The starting design is an 87-residue minibinder that lays three helices against a bacterial deoxyribose-phosphate aldolase.

Target sequence: MNRKELASRIDHTLLRPEAGEREIALFVEKAAPFGFATLCVPPCHVSFASRLLGSSKTLVSTVAGFPLGFHVPGVKLLEAKAAFDDGASEIDVVMNISRLKSGNARFVISEIGSIVRALPEAVIKVIIETHYLTGEEKLAALEAAVEAGADFVKTSTGFAPGGALASDVETLAIAAGGRILVKASGGIKTLNGALSMIQAGAARLGTSSGPAIIEEIKGRD

Starting binder sequence: MFKYKSFKESRKEMKKAREEGFDVSSEYVILFKRFYKSEGADIFLMVAEHLSKKGARFSDKIRKNLLEIAKDFSKEDKEKLKEYIYS

Structure prediction before any mutation:
Amino acid sequence: MNRKELASRIDHTLLRPEAGEREIALFVEKAAPFGFATLCVPPCHVSFASRLLGSSKTLVSTVAGFPLGFHVPGVKLLEAKAAFDDGASEIDVVMNISRLKSGNARFVISEIGSIVRALPEAVIKVIIETHYLTGEEKLAALEAAVEAGADFVKTSTGFAPGGALASDVETLAIAAGGRILVKASGGIKTLNGALSMIQAGAARLGTSSGPAIIEEIKGRD
Amino acid sequence: MFKYKSFKESRKEMKKAREEGFDVSSEYVILFKRFYKSEGADIFLMVAEHLSKKGARFSDKIRKNLLEIAKDFSKEDKEKLKEYIYS
């Protein structure tokens, strides 16, 4: 896999809460030439990142209900709509983990489905936070995301104690059966780590180490 | 293994799989083999049962490959697998 191919599968991410506008600007400037699928920034910086990217083919992505997912009803929808209006093409929404673990998949389907219906032009990715889920709960979360009409199920926020595991990606990819794509995120810092998640079935990777990972590939595209 | 395509193309394929069901591909057999080695029979069977319930289609070739991977399962677990993939 060459640099261009791998970069096109990466959402290169800066979501540290203390990163100010100057740091966001440097992040966009450094990342822009790599050909990442998206640059993922905090919702409050979507408009800024979009302006800085200008005519670049790299898209802006962001998060909603991040990282804990237990926001009150309607808040995730409002945040997703605002981010889309500000220029985000892709939005990673944290599911309500507490409701899923309570057996209330219907709540999760309804909440995510409302976002999907409101934003038919956006790519919606559902973060399920695999670290907190049993195998059966991972399948329930996957099916909720499928029924809601989401485009991806995503393993992790990066803010829980655990991140992407190849075994979780394999479970999700097999169970998905092509009905939804898988994004692996959380703790992906090396080329070998990135390739292992792709081999496990991830269609997209979320990482804050995009340039370093790409630079490990010897030779130019 | 899993190919990423354009957004519109991917959505069309996902919609088809959701509405019409989907075939278990040879790529999934490879993942089942690795998965069994790392996670064991219980997770293997949980995923196979899930696929059966969600409209996955198993060809005879795929069934044979899954049964071969599961050759060392208990008698009970082998019977569960057959139930799932021949349903």
């Amino acid at each position: 896999m060459n640099r261009k191919e791998l970069a096109s599968r990466i959402d290169h991410t800066l979501l540290r809460p203390e990163a100010g506008e100057r740091e966001i600007a440097l992040f966009v400037e450094k990342a822009a030439p790599f050909g990442f699928a998206t640059l993922c920034v905090p919702p409050c910086h979507v408009s800024f990142a979009s302006r800085l990217l200008g005519s670049s083919k790299t898209l802006v992505s962001t998060v909603a209900g991040f990282p804990l997912g237990f926001h009150v009803p309607g808040v995730k929808l409002l945040e997703a709509k605002a981010a889309f209006d500000d220029g985000a093409s892709e939005i990673d929404v944290v599911m309500n983990i507490s409701r899923l673990k309570s057996g209330n998949a219907r709540f999760v389907i309804s909440e995510i489905g409302s976002i999907v219906r409101a934003l038919p032009e956006a790519v919606i990715k559902v973060i399920i936070e695999t670290h907190y889920l049993t195998g059966e709960e991972k399948l329930a979360a996957l099916e909720a995301a499928v029924e809601a009409g989401a485009d991806f199920v995503k393993t992790s926020t990066g803010f829980a104690p655990g991140g992407a595991l190849a075994s979780d990606v394999e479970t999700l990819a097999i169970a998905a059966g092509g009905r939804i794509l898988v994004k692996a995120s959380g703790g992906i810092k090396t080329l070998n780590g990135a390739l292992s998640m792709i081999q496990a079935g991830a269609a997209r990777l979320g990482t804050s180490s995009g340039p370093a990972i790409i630079e490990e590939i010897k030779g130019r595209d | 293994m899993f190919k990423y395509k354009s957004f519109k193309e991917s959505r069309k394929e996902m919609k088809k799989a959701r509405e019409e069901g989907f075939d278990v591909s040879s790529e999934y057999v490879i993942l089942f083999k690795r998965f069994y080695k790392s996670e064991g029979a219980d997770i293997f069977l949980m995923v196979a049962e899930h696929l059966s319930k969600k409209g996955a289609r198993f060809s005879d070739k795929i069934r044979k490959n899954l049964l071969e991977i599961a050759k060392d399962f208990s008698k009970e677990d082998k019977e569960k697998l057959k139930e799932y993939i021949y349903s």

Helix 1 runs along the target's loops around Asp151 and Arg179. Helix 2 covers the target helix bearing Glu170 and Ile174, and helix 3 reaches from there to the target's Leu139 and Glu143. All structures and effects on binding described here are computed rather than measured.

## Design 1: F7V

With F7V, predicted binding is improved. In helix 1, valine keeps the phenylalanine's contacts with the target's Val123 and Asp151 and adds Phe152, while binder Ser10 comes to rest on target Leu181. The smaller side chain may let the helix settle more snugly. This design becomes the running best.

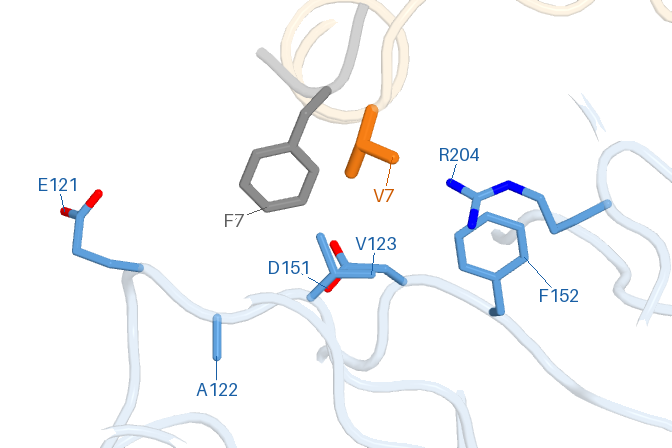
F7V beside target Val123, Asp151 and Phe152, with the old side chain gray, the new one orange and target residues blue. These views use one predicted model apiece and draw its polar contacts as dashes; a bond that most other predictions lack is treated as absent in the text.

## Design 2: R34K

R34K leaves predicted binding essentially unchanged. The arginine in helix 2 forms a salt bridge with target Glu170 and a hydrogen bond to the backbone of target Gln199, whereas lysine only grazes both. These polar links seem to contribute little on balance. Arg34 stays.

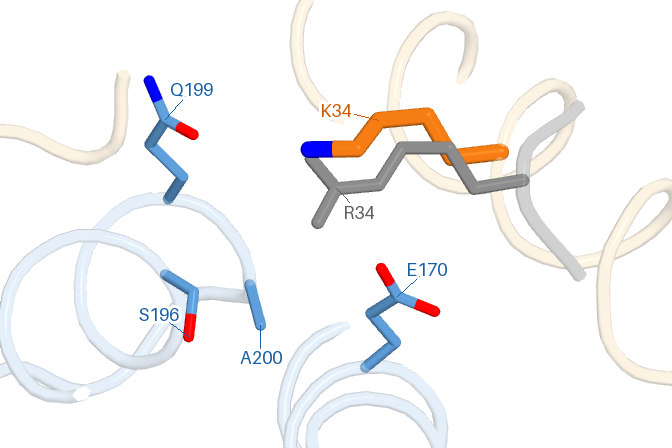
R34K near target Glu170 and Gln199.

## Design 3: M14R

The M14R design ranks about level with the running best. Like methionine, arginine in helix 1 lies against the target's Arg179, Ile180 and Leu181, and it adds a salt bridge to Asp151. Binder Ser10 loses its contact, however, and this or the cost of desolvating a charge may offset the new pairing. Met14 is retained.

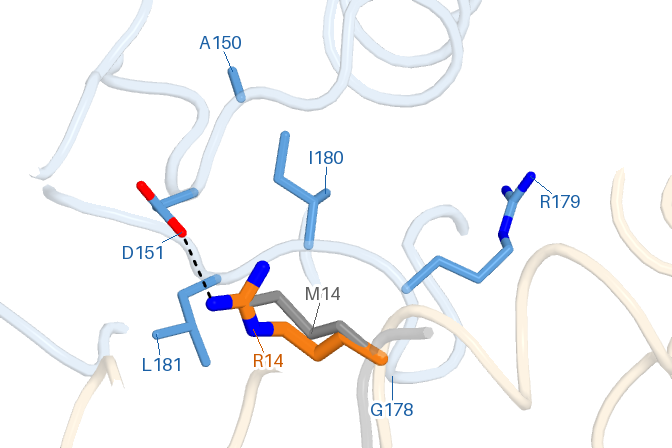
M14R among target Asp151, Arg179, Ile180 and Leu181.

## Design 4: L31E/V47S

Predicted binding is much weaker with L31E/V47S. In helix 2, Leu31 touches the target's Ile174 and Ala200; glutamate gives up Ala200 and brings a negative charge near target Glu170. In helix 3, serine loses Val47's hold on target Ile174. Binder Tyr28 and Arg34 also lose their hydrogen bonds to the target backbone. Repulsion and poorer hydrophobic packing are both plausible causes, but the mutations cannot be judged separately. Neither is kept.

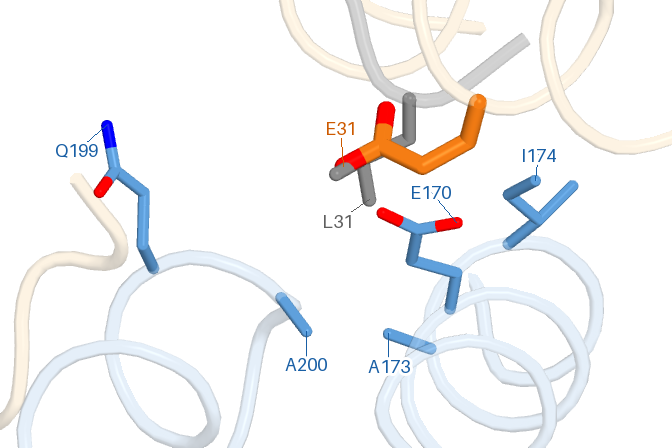
L31E near target Glu170, Ile174 and Ala200.

## Design 5: F2Y

F2Y makes no appreciable difference to predicted binding. Phe2, in the binder's N-terminal loop, has no consistent partner in the running best. Tyrosine forms a hydrogen bond to target Arg9, but through backbone, so the result offers no evidence that the added hydroxyl helps. Phe2 remains.

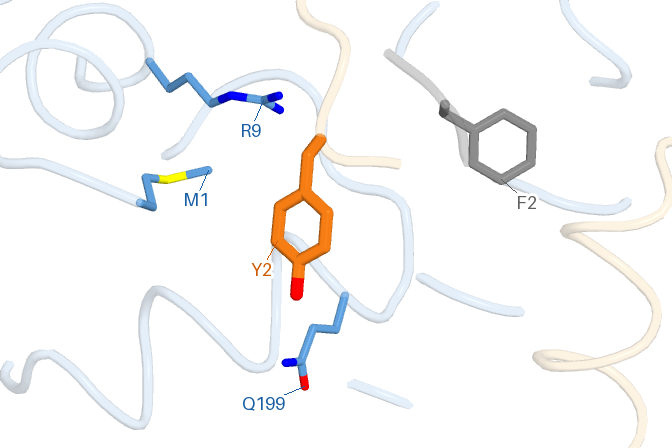
F2Y near target Met1, Arg9 and Gln199, with the old binder laid onto the new pose.

## Design 6: E39Y/L51M

The double mutation E39Y/L51M ranks lower. Tyrosine in helix 2 still touches target Ser167 but lacks the hydrogen bond made by Glu39, and binder Arg34 no longer packs against target Glu170. In helix 3, methionine meets target Ile174 as Leu51 does. The missing hydrogen bond is a possible cause, though neither mutation is tested alone. Both are dropped.

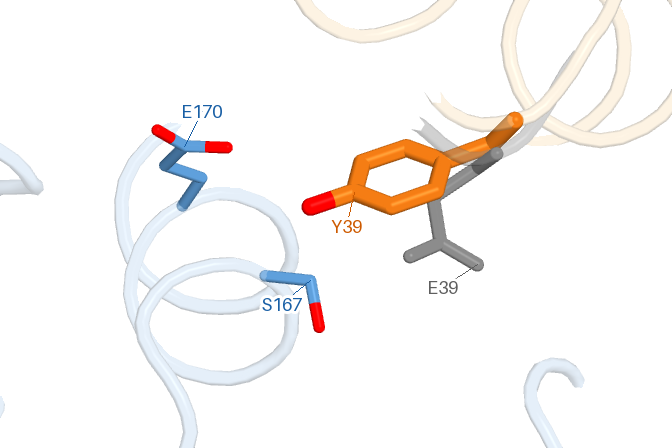
E39Y beside target Ser167 and Glu170.

## Design 7: Y28A

With Y28A, the modelled interaction gets much stronger. The tyrosine in helix 2 lies on the target's Gly177 and hydrogen-bonds to the backbone of Gly178; alanine instead touches Ile174. Elsewhere, binder Lys54 gains a salt bridge with target Glu143 while approaching the like charge of target Arg179, and binder Arg34 and Phe35 shed some contacts.

Removing the bulky ring may let helices 2 and 3 seat better, although these mixed changes hardly explain so large a gain. Y28A joins F7V in the running best.

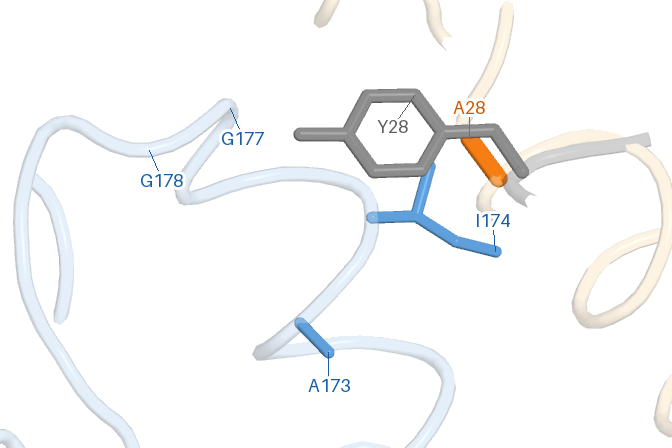
Y28A beside target Ile174, Gly177 and Gly178.

## Design 8: H50W

H50W sharply reduces predicted binding. His50 in helix 3 rests against the target's Leu139 and Glu143 and hydrogen-bonds to the latter. Tryptophan keeps the packing and reaches target Ala175, but the bond disappears. The larger ring probably cannot fit while pointing its donor toward the carboxylate. His50 stays.

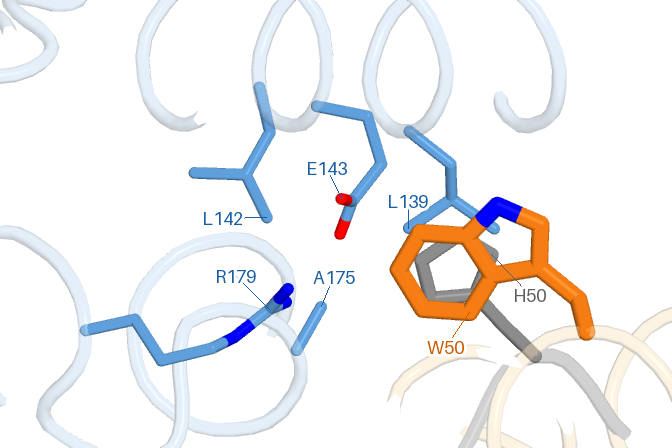
H50W among target Leu139, Glu143 and Ala175.

## Design 9: F32V

The F32V design ranks far lower than the running best. Phe32 extends from helix 2 onto target Ile174, which the shorter valine scarcely reaches. The likely cost is a gap in the hydrophobic cover over that residue, perhaps compounded by valine's lower helix propensity. The mutation is discarded.

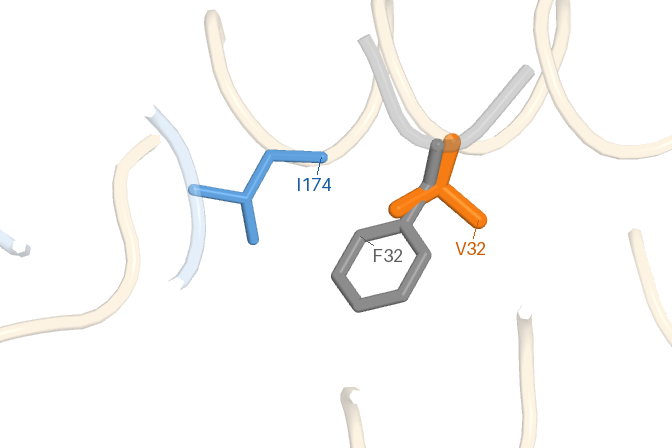
F32V opposite target Ile174.

## Design 10: R18S

Predicted binding is weaker with R18S. From helix 1, Arg18 lies along the target's Val146, Gly149 and Arg179 and donates hydrogen bonds to the backbones of Ala150 and Arg179. Serine makes only glancing contact and appears too short to replace either the packing or the bonds. Arg18 is kept.

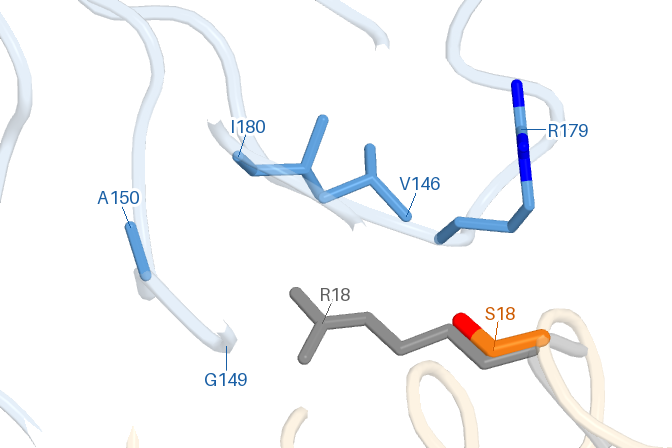
R18S near target Val146, Gly149, Ala150 and Arg179.

## Design 11: L31I

L31I reduces predicted binding. Isoleucine preserves the helix 2 contacts with the target's Glu170 and Ile174 but misses Ala200, and binder Glu39 parts from target Ser167. Because the two isomers are similarly hydrophobic, the result suggests that the position of the branch matters. Leu31 remains in place.

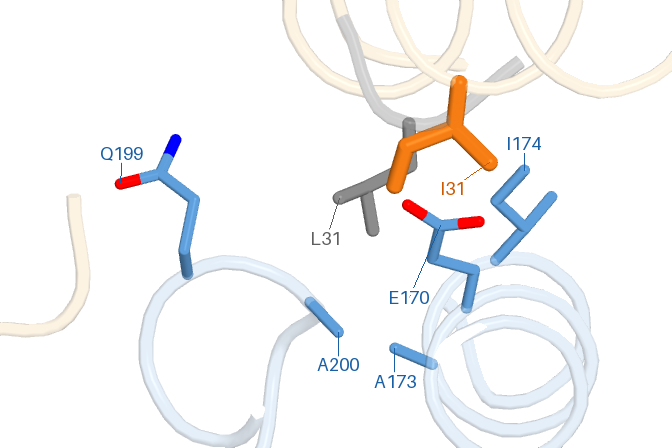
L31I among target Glu170, Ile174 and Ala200.

## Design 12: H50S

The modelled interaction gets weaker with H50S. Serine hardly reaches the target's Leu139 and Glu143, and helix 3 loses both polar links to that glutamate, the His50 hydrogen bond and the Lys54 salt bridge. A smaller and a larger replacement thus both forfeit the hydrogen bond, suggesting that histidine combines a suitable size with a well-placed donor. It is retained.

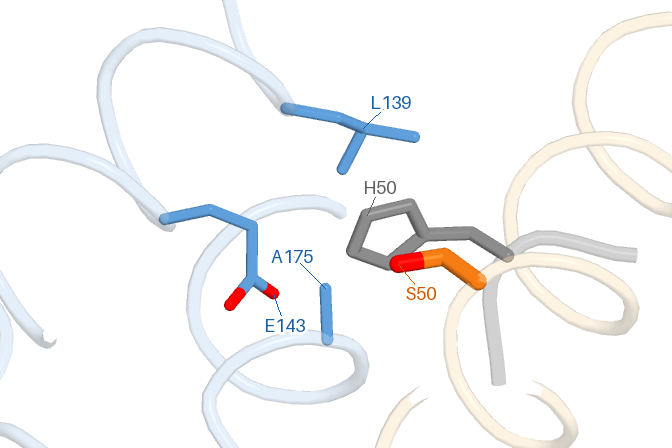
H50S facing target Leu139, Glu143 and Ala175.

## Design 13: R34Y

With R34Y, the design ranks lower. In the running best, Arg34 pairs with target Glu170 and leans on target Gln199; tyrosine only brushes them. Lysine loses similar contacts without penalty in design 2, so the stiff aromatic ring may be more to blame than the missing salt bridge. The mutation is not carried forward.

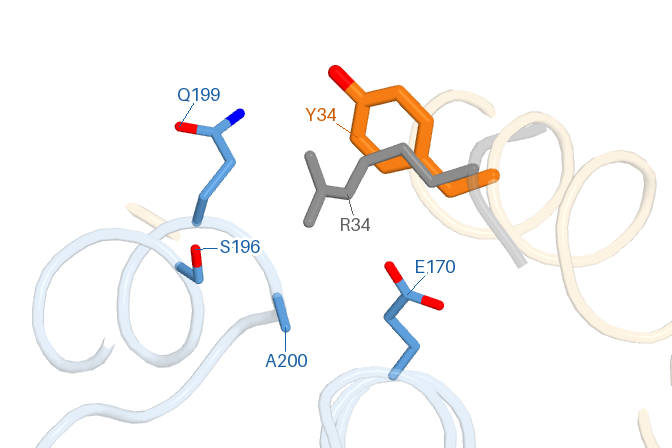
R34Y near target Glu170 and Gln199.

## Design 14: R18Y

R18Y makes predicted binding much weaker. Of the arginine's contacts, tyrosine keeps only target Val146, and binder Ser10 leaves target Leu181. As with serine, the hydrogen bonds to the target backbone vanish. The ring may also disturb the seating of helix 1, which would account for the greater loss. Arg18 stays.

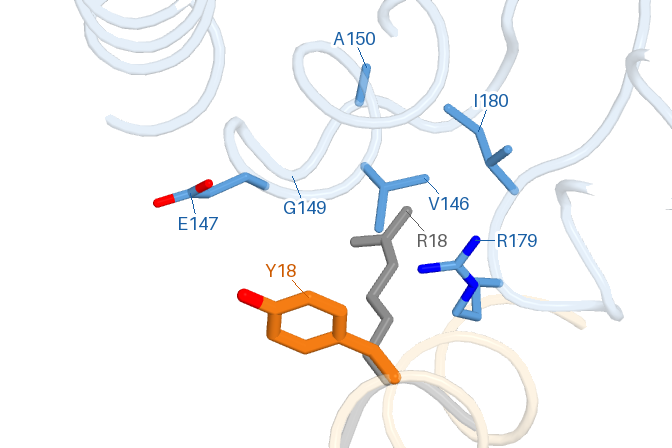
R18Y beside target Val146, Ala150 and Arg179.

## Design 15: R34K

Tried again, now alongside Y28A, R34K leaves predicted binding about the same. Lysine gives up the salt bridge to target Glu170 and most of the contact with target Gln199. The repeat supports the view that a flexible polar residue can do without this ion pair. The running best is unaltered.

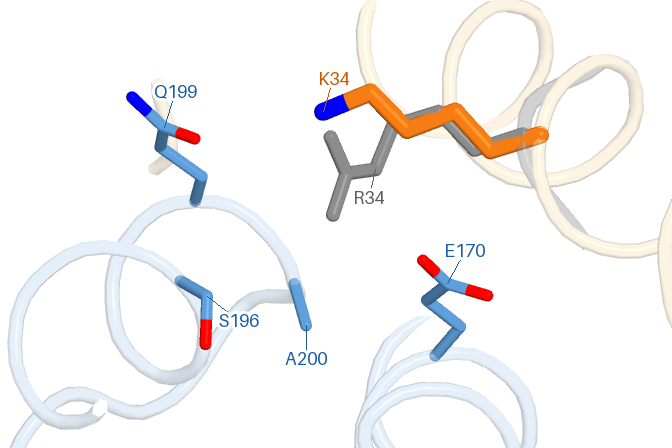
R34K facing target Glu170 and Gln199.

## Design 16: R34Q/F35L

Predicted binding is stronger with R34Q/F35L. In helix 2, glutamine replaces the salt bridge to target Glu170 with a hydrogen bond. Next to it, Phe35 contacts the target's Glu170 and Ile174, whereas leucine contacts Ser167 and Glu170. The two smaller side chains may fit this part of the target helix better, but neither can be credited alone. Both enter the running best.

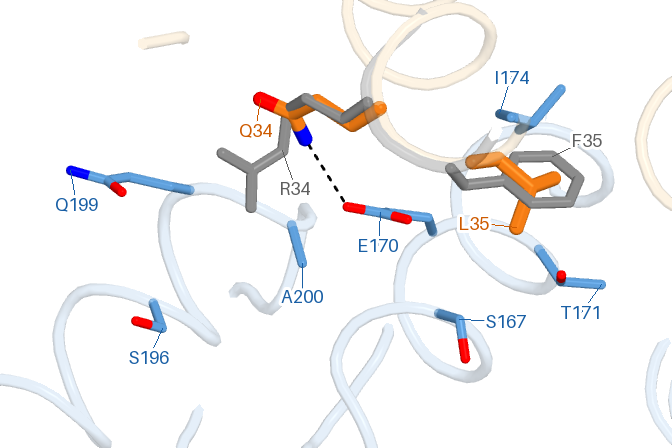
R34Q/F35L near target Ser167, Glu170, Ile174 and Gln199.

## Design 17: K54Y

After K54Y, predicted binding is practically unchanged. Tyrosine in helix 3 still lies against target Glu143, but it removes both lysine's salt bridge to that residue and the positive charge near target Arg179. Lost attraction and relieved repulsion may roughly cancel. Lys54 is kept.

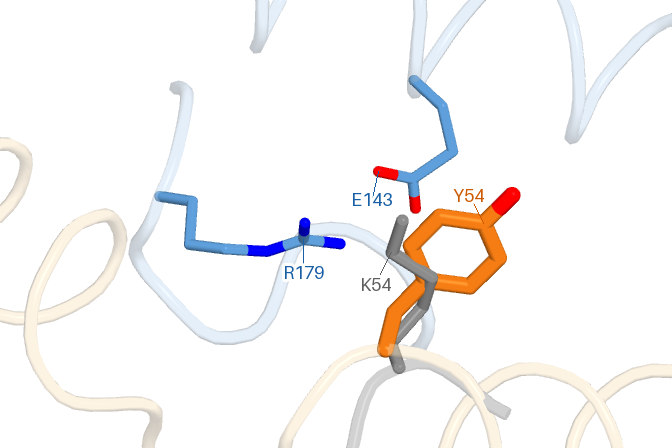
K54Y near target Glu143 and Arg179.

## The resulting binder

The overall best is design 16, which carries F7V/Y28A/R34Q/F35L. It ranks far higher than the starting design, and its interface is predicted with confidence.

Final binder sequence: MFKYKSVKESRKEMKKAREEGFDVSSEAVILFKQLYKSEGADIFLMVAEHLSKKGARFSDKIRKNLLEIAKDFSKEDKEKLKEYIYS

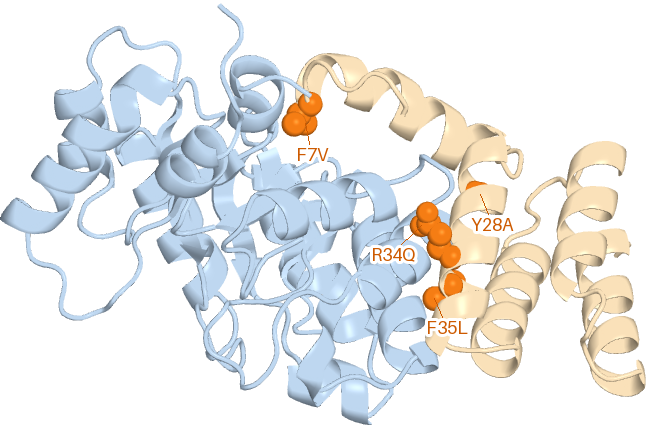
The final complex, with the target pale blue, the binder pale orange and side chains that differ from the start as orange spheres.

On helix 1, the predictions favor a compact valine at position 7 and an arginine at 18 that reaches the target backbone, where neither serine nor tyrosine substitutes. Binder Arg11 also bonds to the target backbone and pairs with target Asp151, though no mutation tests it.

Around target Ile174, they favor hydrophobic side chains of particular shapes: a small alanine at binder position 28, a leucine at 31 that also reaches target Ala200, and a large phenylalanine at 32. Near target Glu170, position 34 accepts flexible polar residues, and glutamine there with leucine at 35 ranks highest. On helix 3, histidine at 50 is preferred for packing and hydrogen bonding against target Glu143. Support for keeping binder Glu39, Val47 and Leu51 comes only from paired mutations.

The predictions argue against tyrosine at 18, 28 or 34, tryptophan at 50, short side chains at 18, 32 or 50, and probably a negative charge at 31. Overall, they favor side chains sized to their sites, with hydrogen bonds preserved at positions 18 and 50, over simply adding bulk or salt bridges.